# Side-chain changes in a minibinder against an archaeal endonuclease III

The target was an archaeal endonuclease III, a DNA repair enzyme, possibly represented here by a single domain. Its site combined a mostly helical patch of phenylalanines and leucines with glutamate-rich surroundings.

Target sequence: MRDLAARYLPAGDLHEGETALAKIVAEREDPFLVLISTILSQRTRDEMTERASRQLFAKYDTPEAIANADPANLVRLIQPVGFYRQKALQIQNVSRVLLDQYRGTVPGTYEELIALPQVGPKTANCVLVYGFGEPRIPTDTHVHRVSNRLGLVRTKTPEKTEQRLMKTVPKEFWLHINELFIRFGKDICRPIGPRCEACSFTSFCRYYRTVFAPKRRRLDQDRRKRSPGTKASRSMASK

Starting binder, 70 residues: MTRAERKLKAYKMINAEQIEDEELRERFKELTSMTEKYIAGEVSKEENLANYRKLSGSLGNVIVMQLMFR

Initially, binder helix 1 lay against target Glu172, Phe173 and His176, while helix 4 covered a hydrophobic surface including Leu152, Phe201 and Phe204. All structures and binding effects were computed, not measured. Each design was made from, and compared with, the best so far, termed the incumbent.

## 1. A10L and Y11I

In binder helix 1, Ala10 rested against target Glu172 and Phe173, and Tyr11 grazed His176. Together, A10L and Y11I yielded a looser predicted binder. No reliable pose emerged. Crowding at position 10 was plausible, but the changes could not be separated.

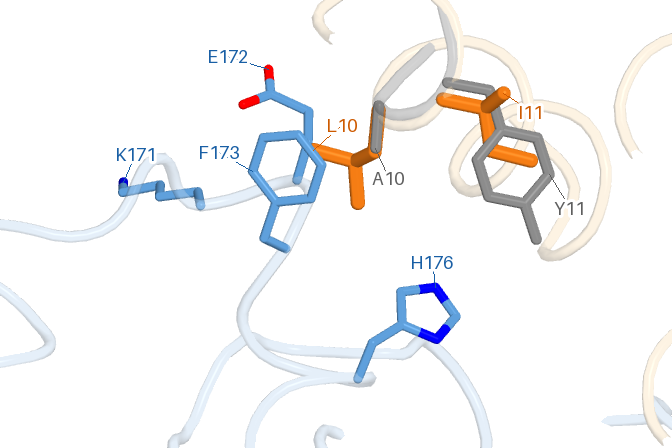
A10L and Y11I on the incumbent's pose near target Glu172, Phe173 and His176, with old side chains gray, new ones orange and target residues blue. Dashes in these pictures mark polar contacts in a single prediction; the text counts only contacts that most of the models share.

## 2. R27K

Binder Arg27, in helix 2, brushed target Ala5 and Ala6. The R27K variant looked neither better nor worse than the incumbent in the predictions and was not retained. Lysine made no steady target contact, suggesting that those light contacts were dispensable with the charge preserved.

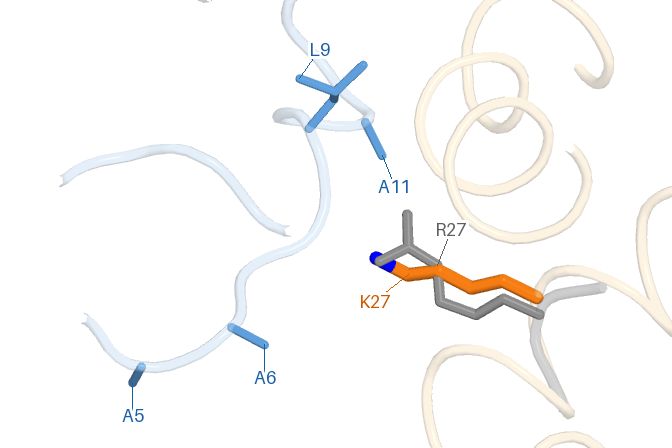
R27K with target Ala5, Ala6, Leu9 and Ala11.

## 3. K45H

Binder Lys45, in helix 3, skimmed the target loop from Glu27 to Glu29. After K45H, the design was expected to bind about as before. Histidine hydrogen-bonded to the backbone of target Ala26 and Glu27 and lay against Glu27 and Glu29. These contacts brought no evident benefit, and the starting design remained the incumbent.

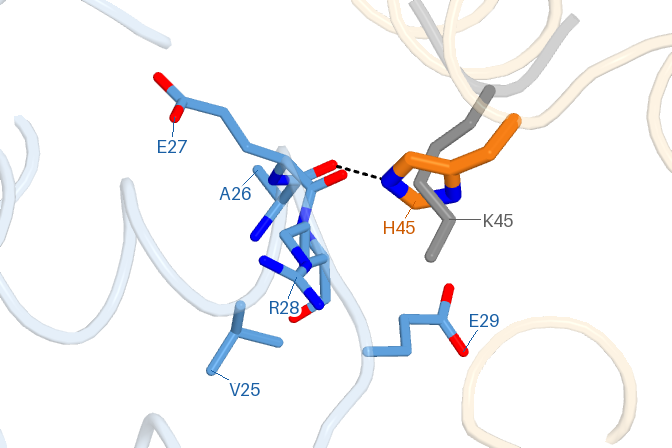
K45H beside target Val25 through Glu29.

## 4. K7Q

Binder Lys7, in helix 1, leaned on target His176. With K7Q included, the design was predicted to outbind the incumbent by a wide margin, and replaced it.

Gln7 had no steady target contact, but the pose shifted. Binder Arg6 gained a salt bridge to target Glu29 and contact with Tyr130, and binder Lys9 hydrogen-bonded to the target Gly133 backbone. Binder Lys9 and Ala10 stopped packing against target Glu172. Removing the lysine may have let helix 1 settle where its other residues paired better.

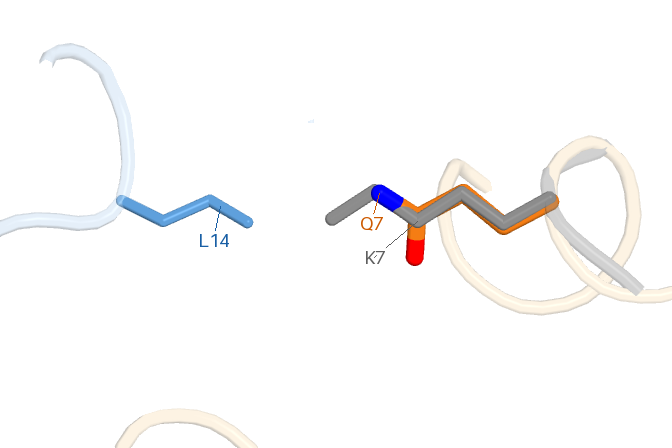
K7Q near target Leu14, with the old binder laid onto the new pose.

## 5. S56R and Q66Y

Binder Ser56, in a loop, hydrogen-bonded to target Arg183, and binder Gln66, in helix 4, touched target Phe173. Predicted affinity for the S56R and Q66Y variant went down.

Arg56 formed a salt bridge with target Glu179 but approached the like-charged Arg183, while Tyr66 kept the Phe173 contact. The binder moved, and its Arg6 lost target Glu29 and Tyr130. That loss may have outweighed the new bridge, although neither change could be blamed individually.

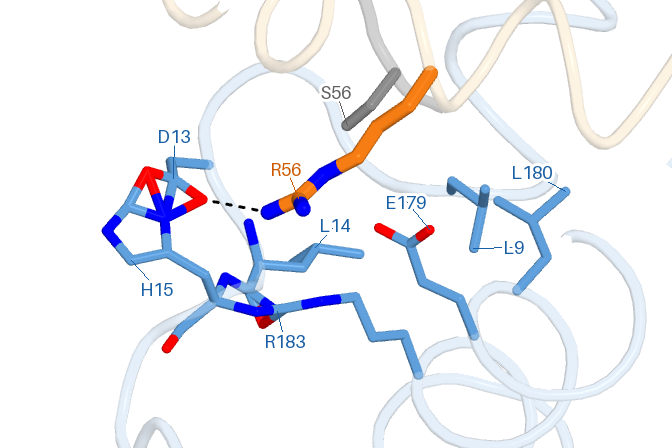
S56R with target Glu179, Leu180 and Arg183.

## 6. T2R and K45W

Target Glu27 touched binder Thr2, near the amino terminus, and formed a salt bridge with binder Lys45. Applying T2R and K45W yielded a far looser predicted binder, with no dependable pose. Tryptophan could not preserve the salt bridge, but added bulk at either position might also have interfered.

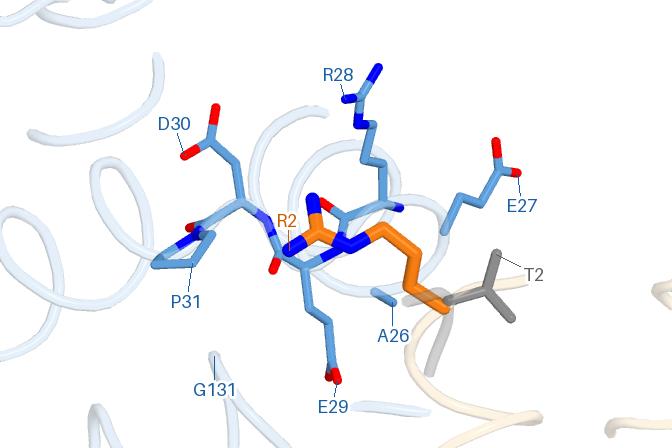
T2R on the incumbent's pose, near target Glu27, Arg28 and Glu29.

## 7. S56R and G60L

Binder Ser56 hydrogen-bonded to target Arg183, while binder Gly60, in helix 4, just reached target Leu180. The S56R and G60L variant looked like a much better binder in the predictions and became the incumbent, carrying K7Q with it.

Arg56 packed against target Arg183 despite their like charges, Leu60 still only grazed Leu180, and binder Met65 gained contact with target Phe204. Leucine favors helices more than glycine does and may have steadied helix 4. The contrast with design 5 pointed toward G60L, but neither change was tested alone.

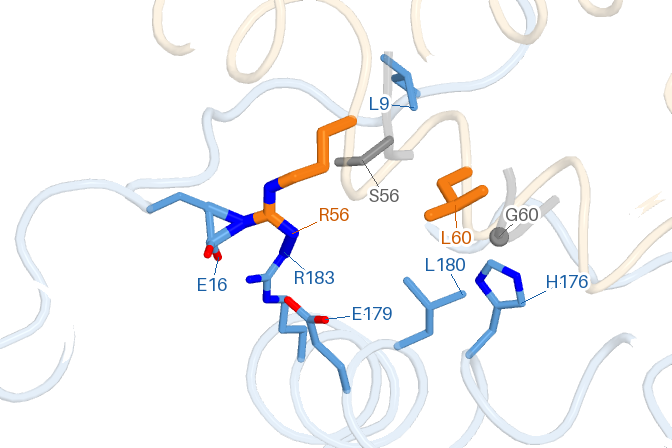
S56R and G60L with target Glu179, Leu180 and Arg183.

## 8. R6V and R27V

Binder Arg6 formed a salt bridge with target Glu29 and lay against Tyr130 and Gly133, whereas binder Arg27 had no steady partner. After R6V and R27V, the design was expected to bind far more loosely.

Val6 only brushed target Gly133, Glu172 and Leu175, and Val27 remained unengaged. The pose shifted, separating binder Met1 and Arg3 from target Glu29. A short, neutral valine could not replace the Arg6 bridge, though R27V may also have contributed.

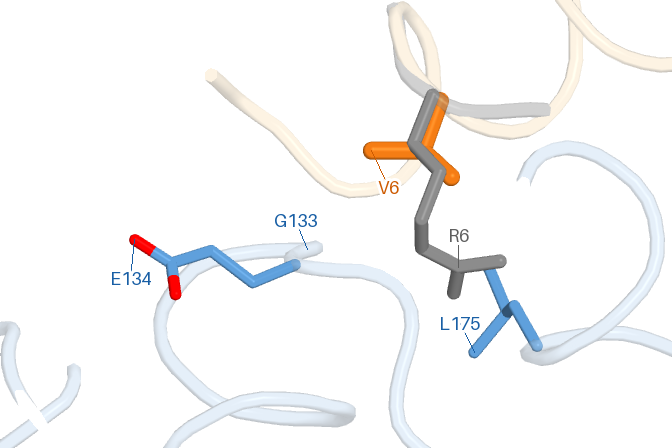
R6V near target Gly133, Glu134 and Leu175, with the old binder laid onto the new pose.

## 9. R27Y

R27Y placed an aromatic ring at binder Arg27, which lacked a steady target contact. With this change, the design was predicted to fall far short of the incumbent.

Tyrosine found no partner either, yet the binder moved and lost contacts with target Glu29. Local contacts did not explain this. Since lysine had been tolerated earlier, a flexible, positive side chain may have mattered indirectly.

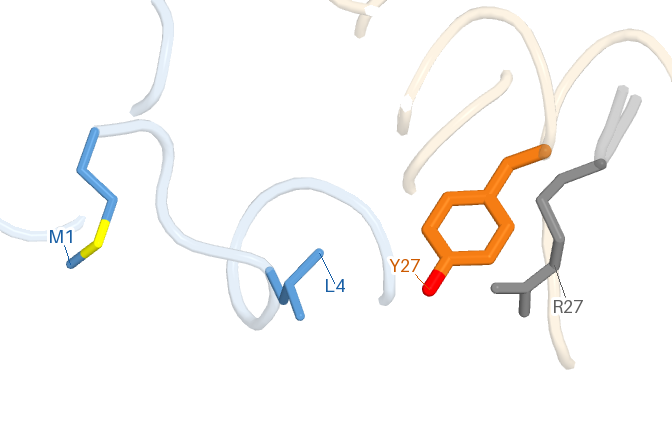
R27Y with target Met1 and Leu4.

## 10. L59K

Binder Leu59, in helix 4, made no lasting contact with the target. Predicted affinity for the L59K variant fell sharply, and the binder could not be placed reliably. Leucine may have supported the binder's own hydrophobic packing, a role poorly suited to charged lysine.

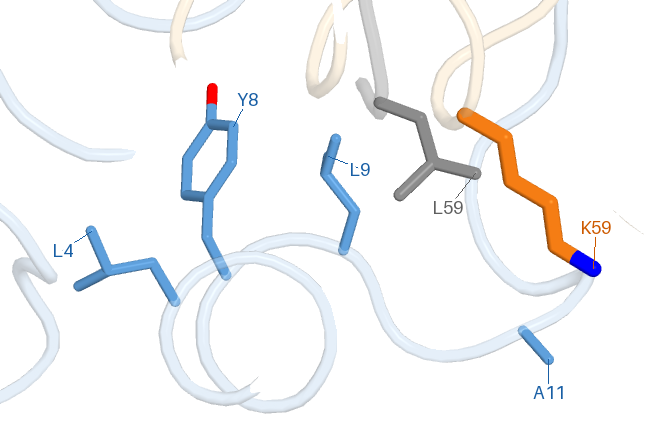
L59K with target Leu4, Tyr8, Leu9 and Ala11.

## 11. M68I and F69Y

At the end of binder helix 4, Met68 touched target Leu152 and Phe69 touched target Phe204. M68I and F69Y together yielded a much looser predicted binder.

Both contacts survived, and Ile68 also reached Phe204, but the pose shifted and the binder's amino-terminal region lost contacts with target Glu29. Isoleucine's branching or tyrosine's hydroxyl may have altered how the whole binder sat.

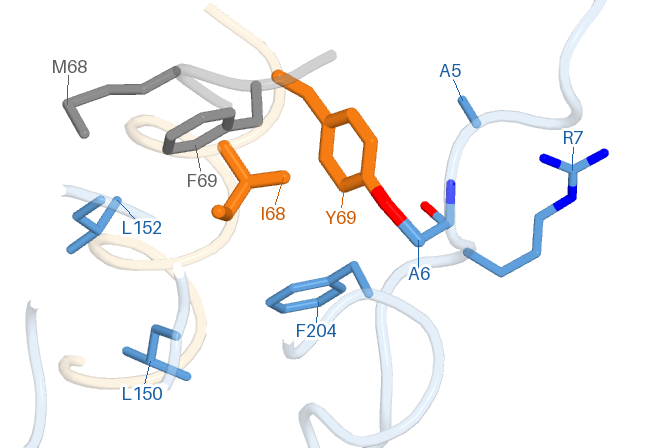
M68I and F69Y near target Leu152 and Phe204, with the old binder laid onto the new pose.

## 12. A10L

Binder Ala10 now nestled against target Leu175 and His176, its backbone hydrogen-bonding to the latter. The A10L variant looked like a worse binder than the incumbent when modelled. Leucine met target Glu172 instead, and binder Arg6 lost its target Glu29 bridge and Tyr130 contact. The larger side chain probably displaced helix 1.

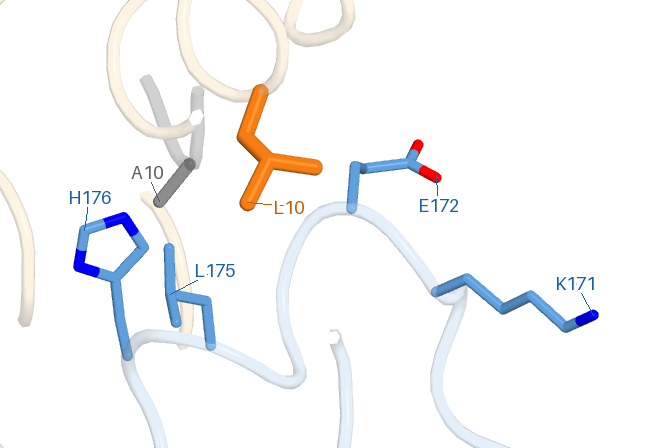
A10L with target Glu172, Leu175 and His176.

## 13. M13K and S58T

Binder Met13, in helix 1, contacted target Glu172, and binder Ser58, in helix 4, grazed target Leu9. After M13K and S58T, the design was expected to bind more loosely.

Lys13 stayed against Glu172 without forming a salt bridge, and Thr58 brushed target Tyr8 and Ala11. Contacts with target Glu29 were lost as the binder moved, a possible cause that could not be assigned to either change.

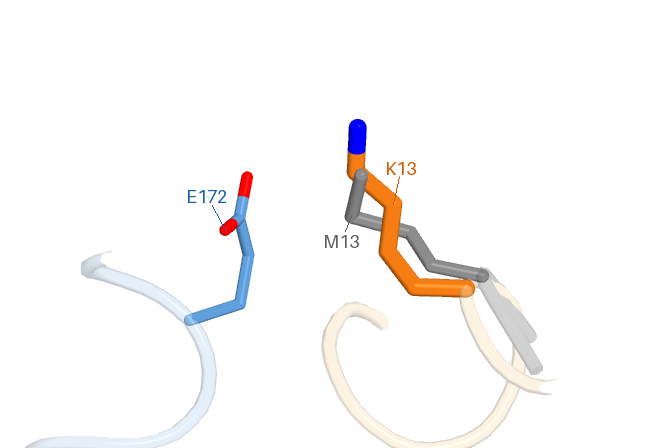
M13K near target Glu172, with the old binder laid onto the new pose.

## 14. F69K

Binder Phe69 rested on target Phe204. With F69K included, the design was predicted to underperform the incumbent. Lysine held no steady contact, and in the shifted pose binder Arg6 bridged to target Glu134 instead of Glu29. Losing the aromatic pairing probably loosened the end of helix 4.

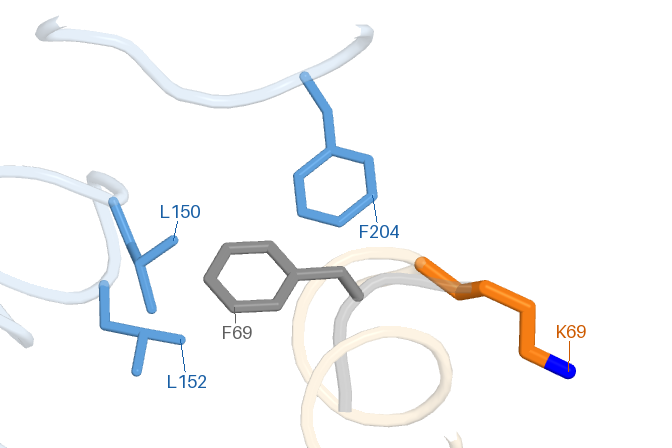
F69K with target Leu150, Leu152 and Phe204.

## 15. Y52K and L67F

Binder Tyr52, in helix 3, lightly touched target Glu179, while binder Leu67, in helix 4, lay against target Phe173. Predicted affinity for the Y52K and L67F variant dropped steeply.

Lys52 formed no steady contact, even with the acidic Glu179. Phe67 kept the Phe173 contact, but the pose shifted and hydrogen bonds to the backbone of target Glu29 and Gly133 disappeared. Either losing a ring at position 52 or adding one at 67 could have disturbed the fit.

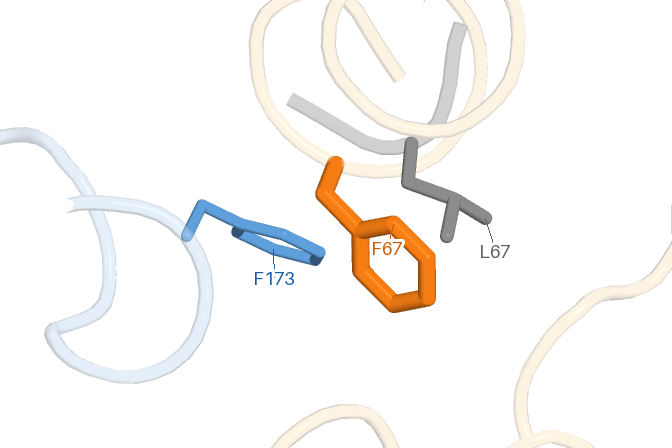
L67F beside target Phe173.

## 16. A10W

Binder Ala10 sat against target Leu175 and His176. Applied to the incumbent, A10W yielded a far looser predicted binder.

Tryptophan spread over target Pro135, Lys171, Glu172 and Leu175 but left His176, and the displaced binder lost contacts with target Glu29. Together with A10L, this suggested a tight space in which the penalty grew with side-chain size.

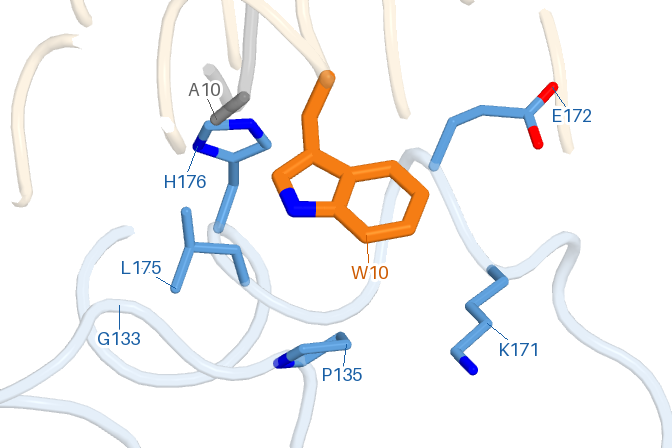
A10W with target Pro135, Lys171, Glu172, Leu175 and His176.

## 17. M68L

Binder Met68 lay against target Leu152. In the predictions, the M68L variant looked like a worse binder than the incumbent. Leucine met target Val169 and Phe173 instead, and the accompanying shift took binder Leu24 off target Tyr8. As design 11 also hinted, flexible, unbranched methionine may have fitted better than a branched side chain.

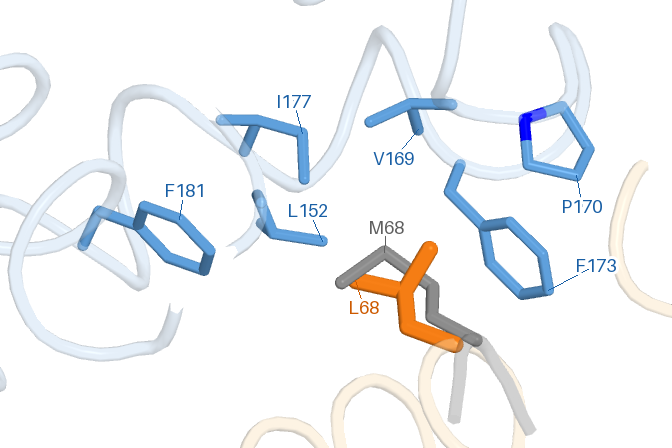
M68L with target Leu152, Val169 and Phe173.

## 18. L59I

Binder Leu59 had no steady partner on the target. After L59I, the design was expected to bind much more loosely.

Ile59 gained contact with target Leu180, and binder Met65 with target Tyr8, so the contacts did not explain the loss. Alongside L59K, the result suggested that helix 4 needed leucine's shape as well as its hydrophobicity.

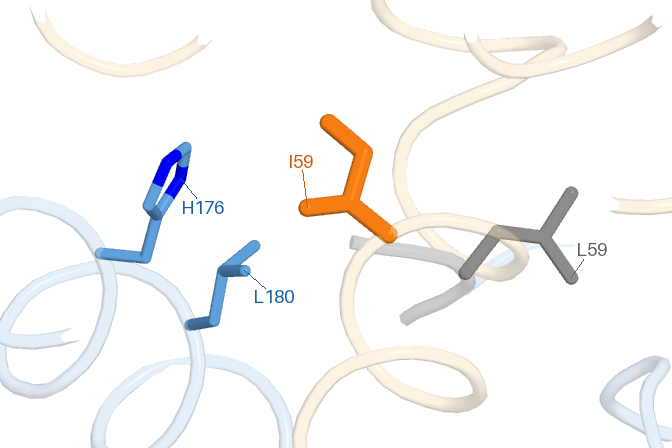
L59I near target His176 and Leu180, with the old binder laid onto the new pose.

## Final design and preferences of the target

The best design was design 7, which carried K7Q, S56R and G60L and was predicted to bind far better than the starting binder.

Final sequence: MTRAERQLKAYKMINAEQIEDEELRERFKELTSMTEKYIAGEVSKEENLANYRKLRGSLLNVIVMQLMFR

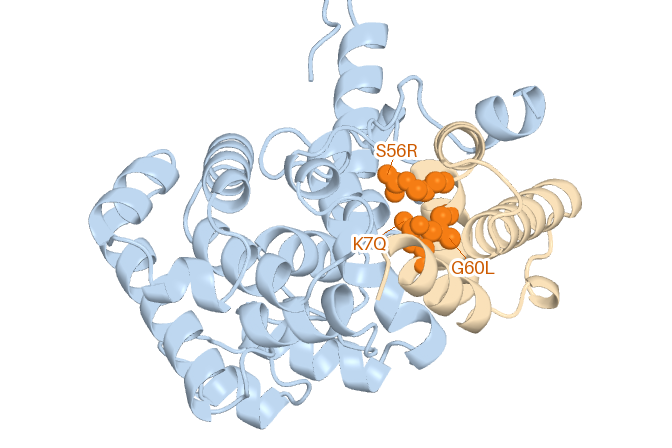
The final complex, with the target pale blue, the binder pale orange and side chains differing from the start as orange spheres.

The predictions favored a binder held at both ends. At the polar end, binder Met1 and Arg3 made backbone hydrogen bonds with target Glu29 and Glu27, and a long, positive Arg6 bridged to Glu29. Many weaker designs lost part of this network, even through distant changes. Binder helix 1 fared best with neutral glutamine at position 7 and a small alanine at 10, against target Leu175 and His176.

At the hydrophobic end, the models favored binder Leu67 on target Phe173, unbranched Met68 on target Leu152 and aromatic Phe69 on target Phe204. Binder Arg56 and Leu60 were favored as a pair. Leucine at binder position 59 and a positive residue at 27 appeared worth keeping despite lacking steady target contacts.

The predictions argued against bulk at binder position 10, branching at 68, lysine at 69, and lysine or isoleucine at 59. Additional local contacts were a poor guide to predicted affinity, especially when they came at the expense of the hold on target Glu29.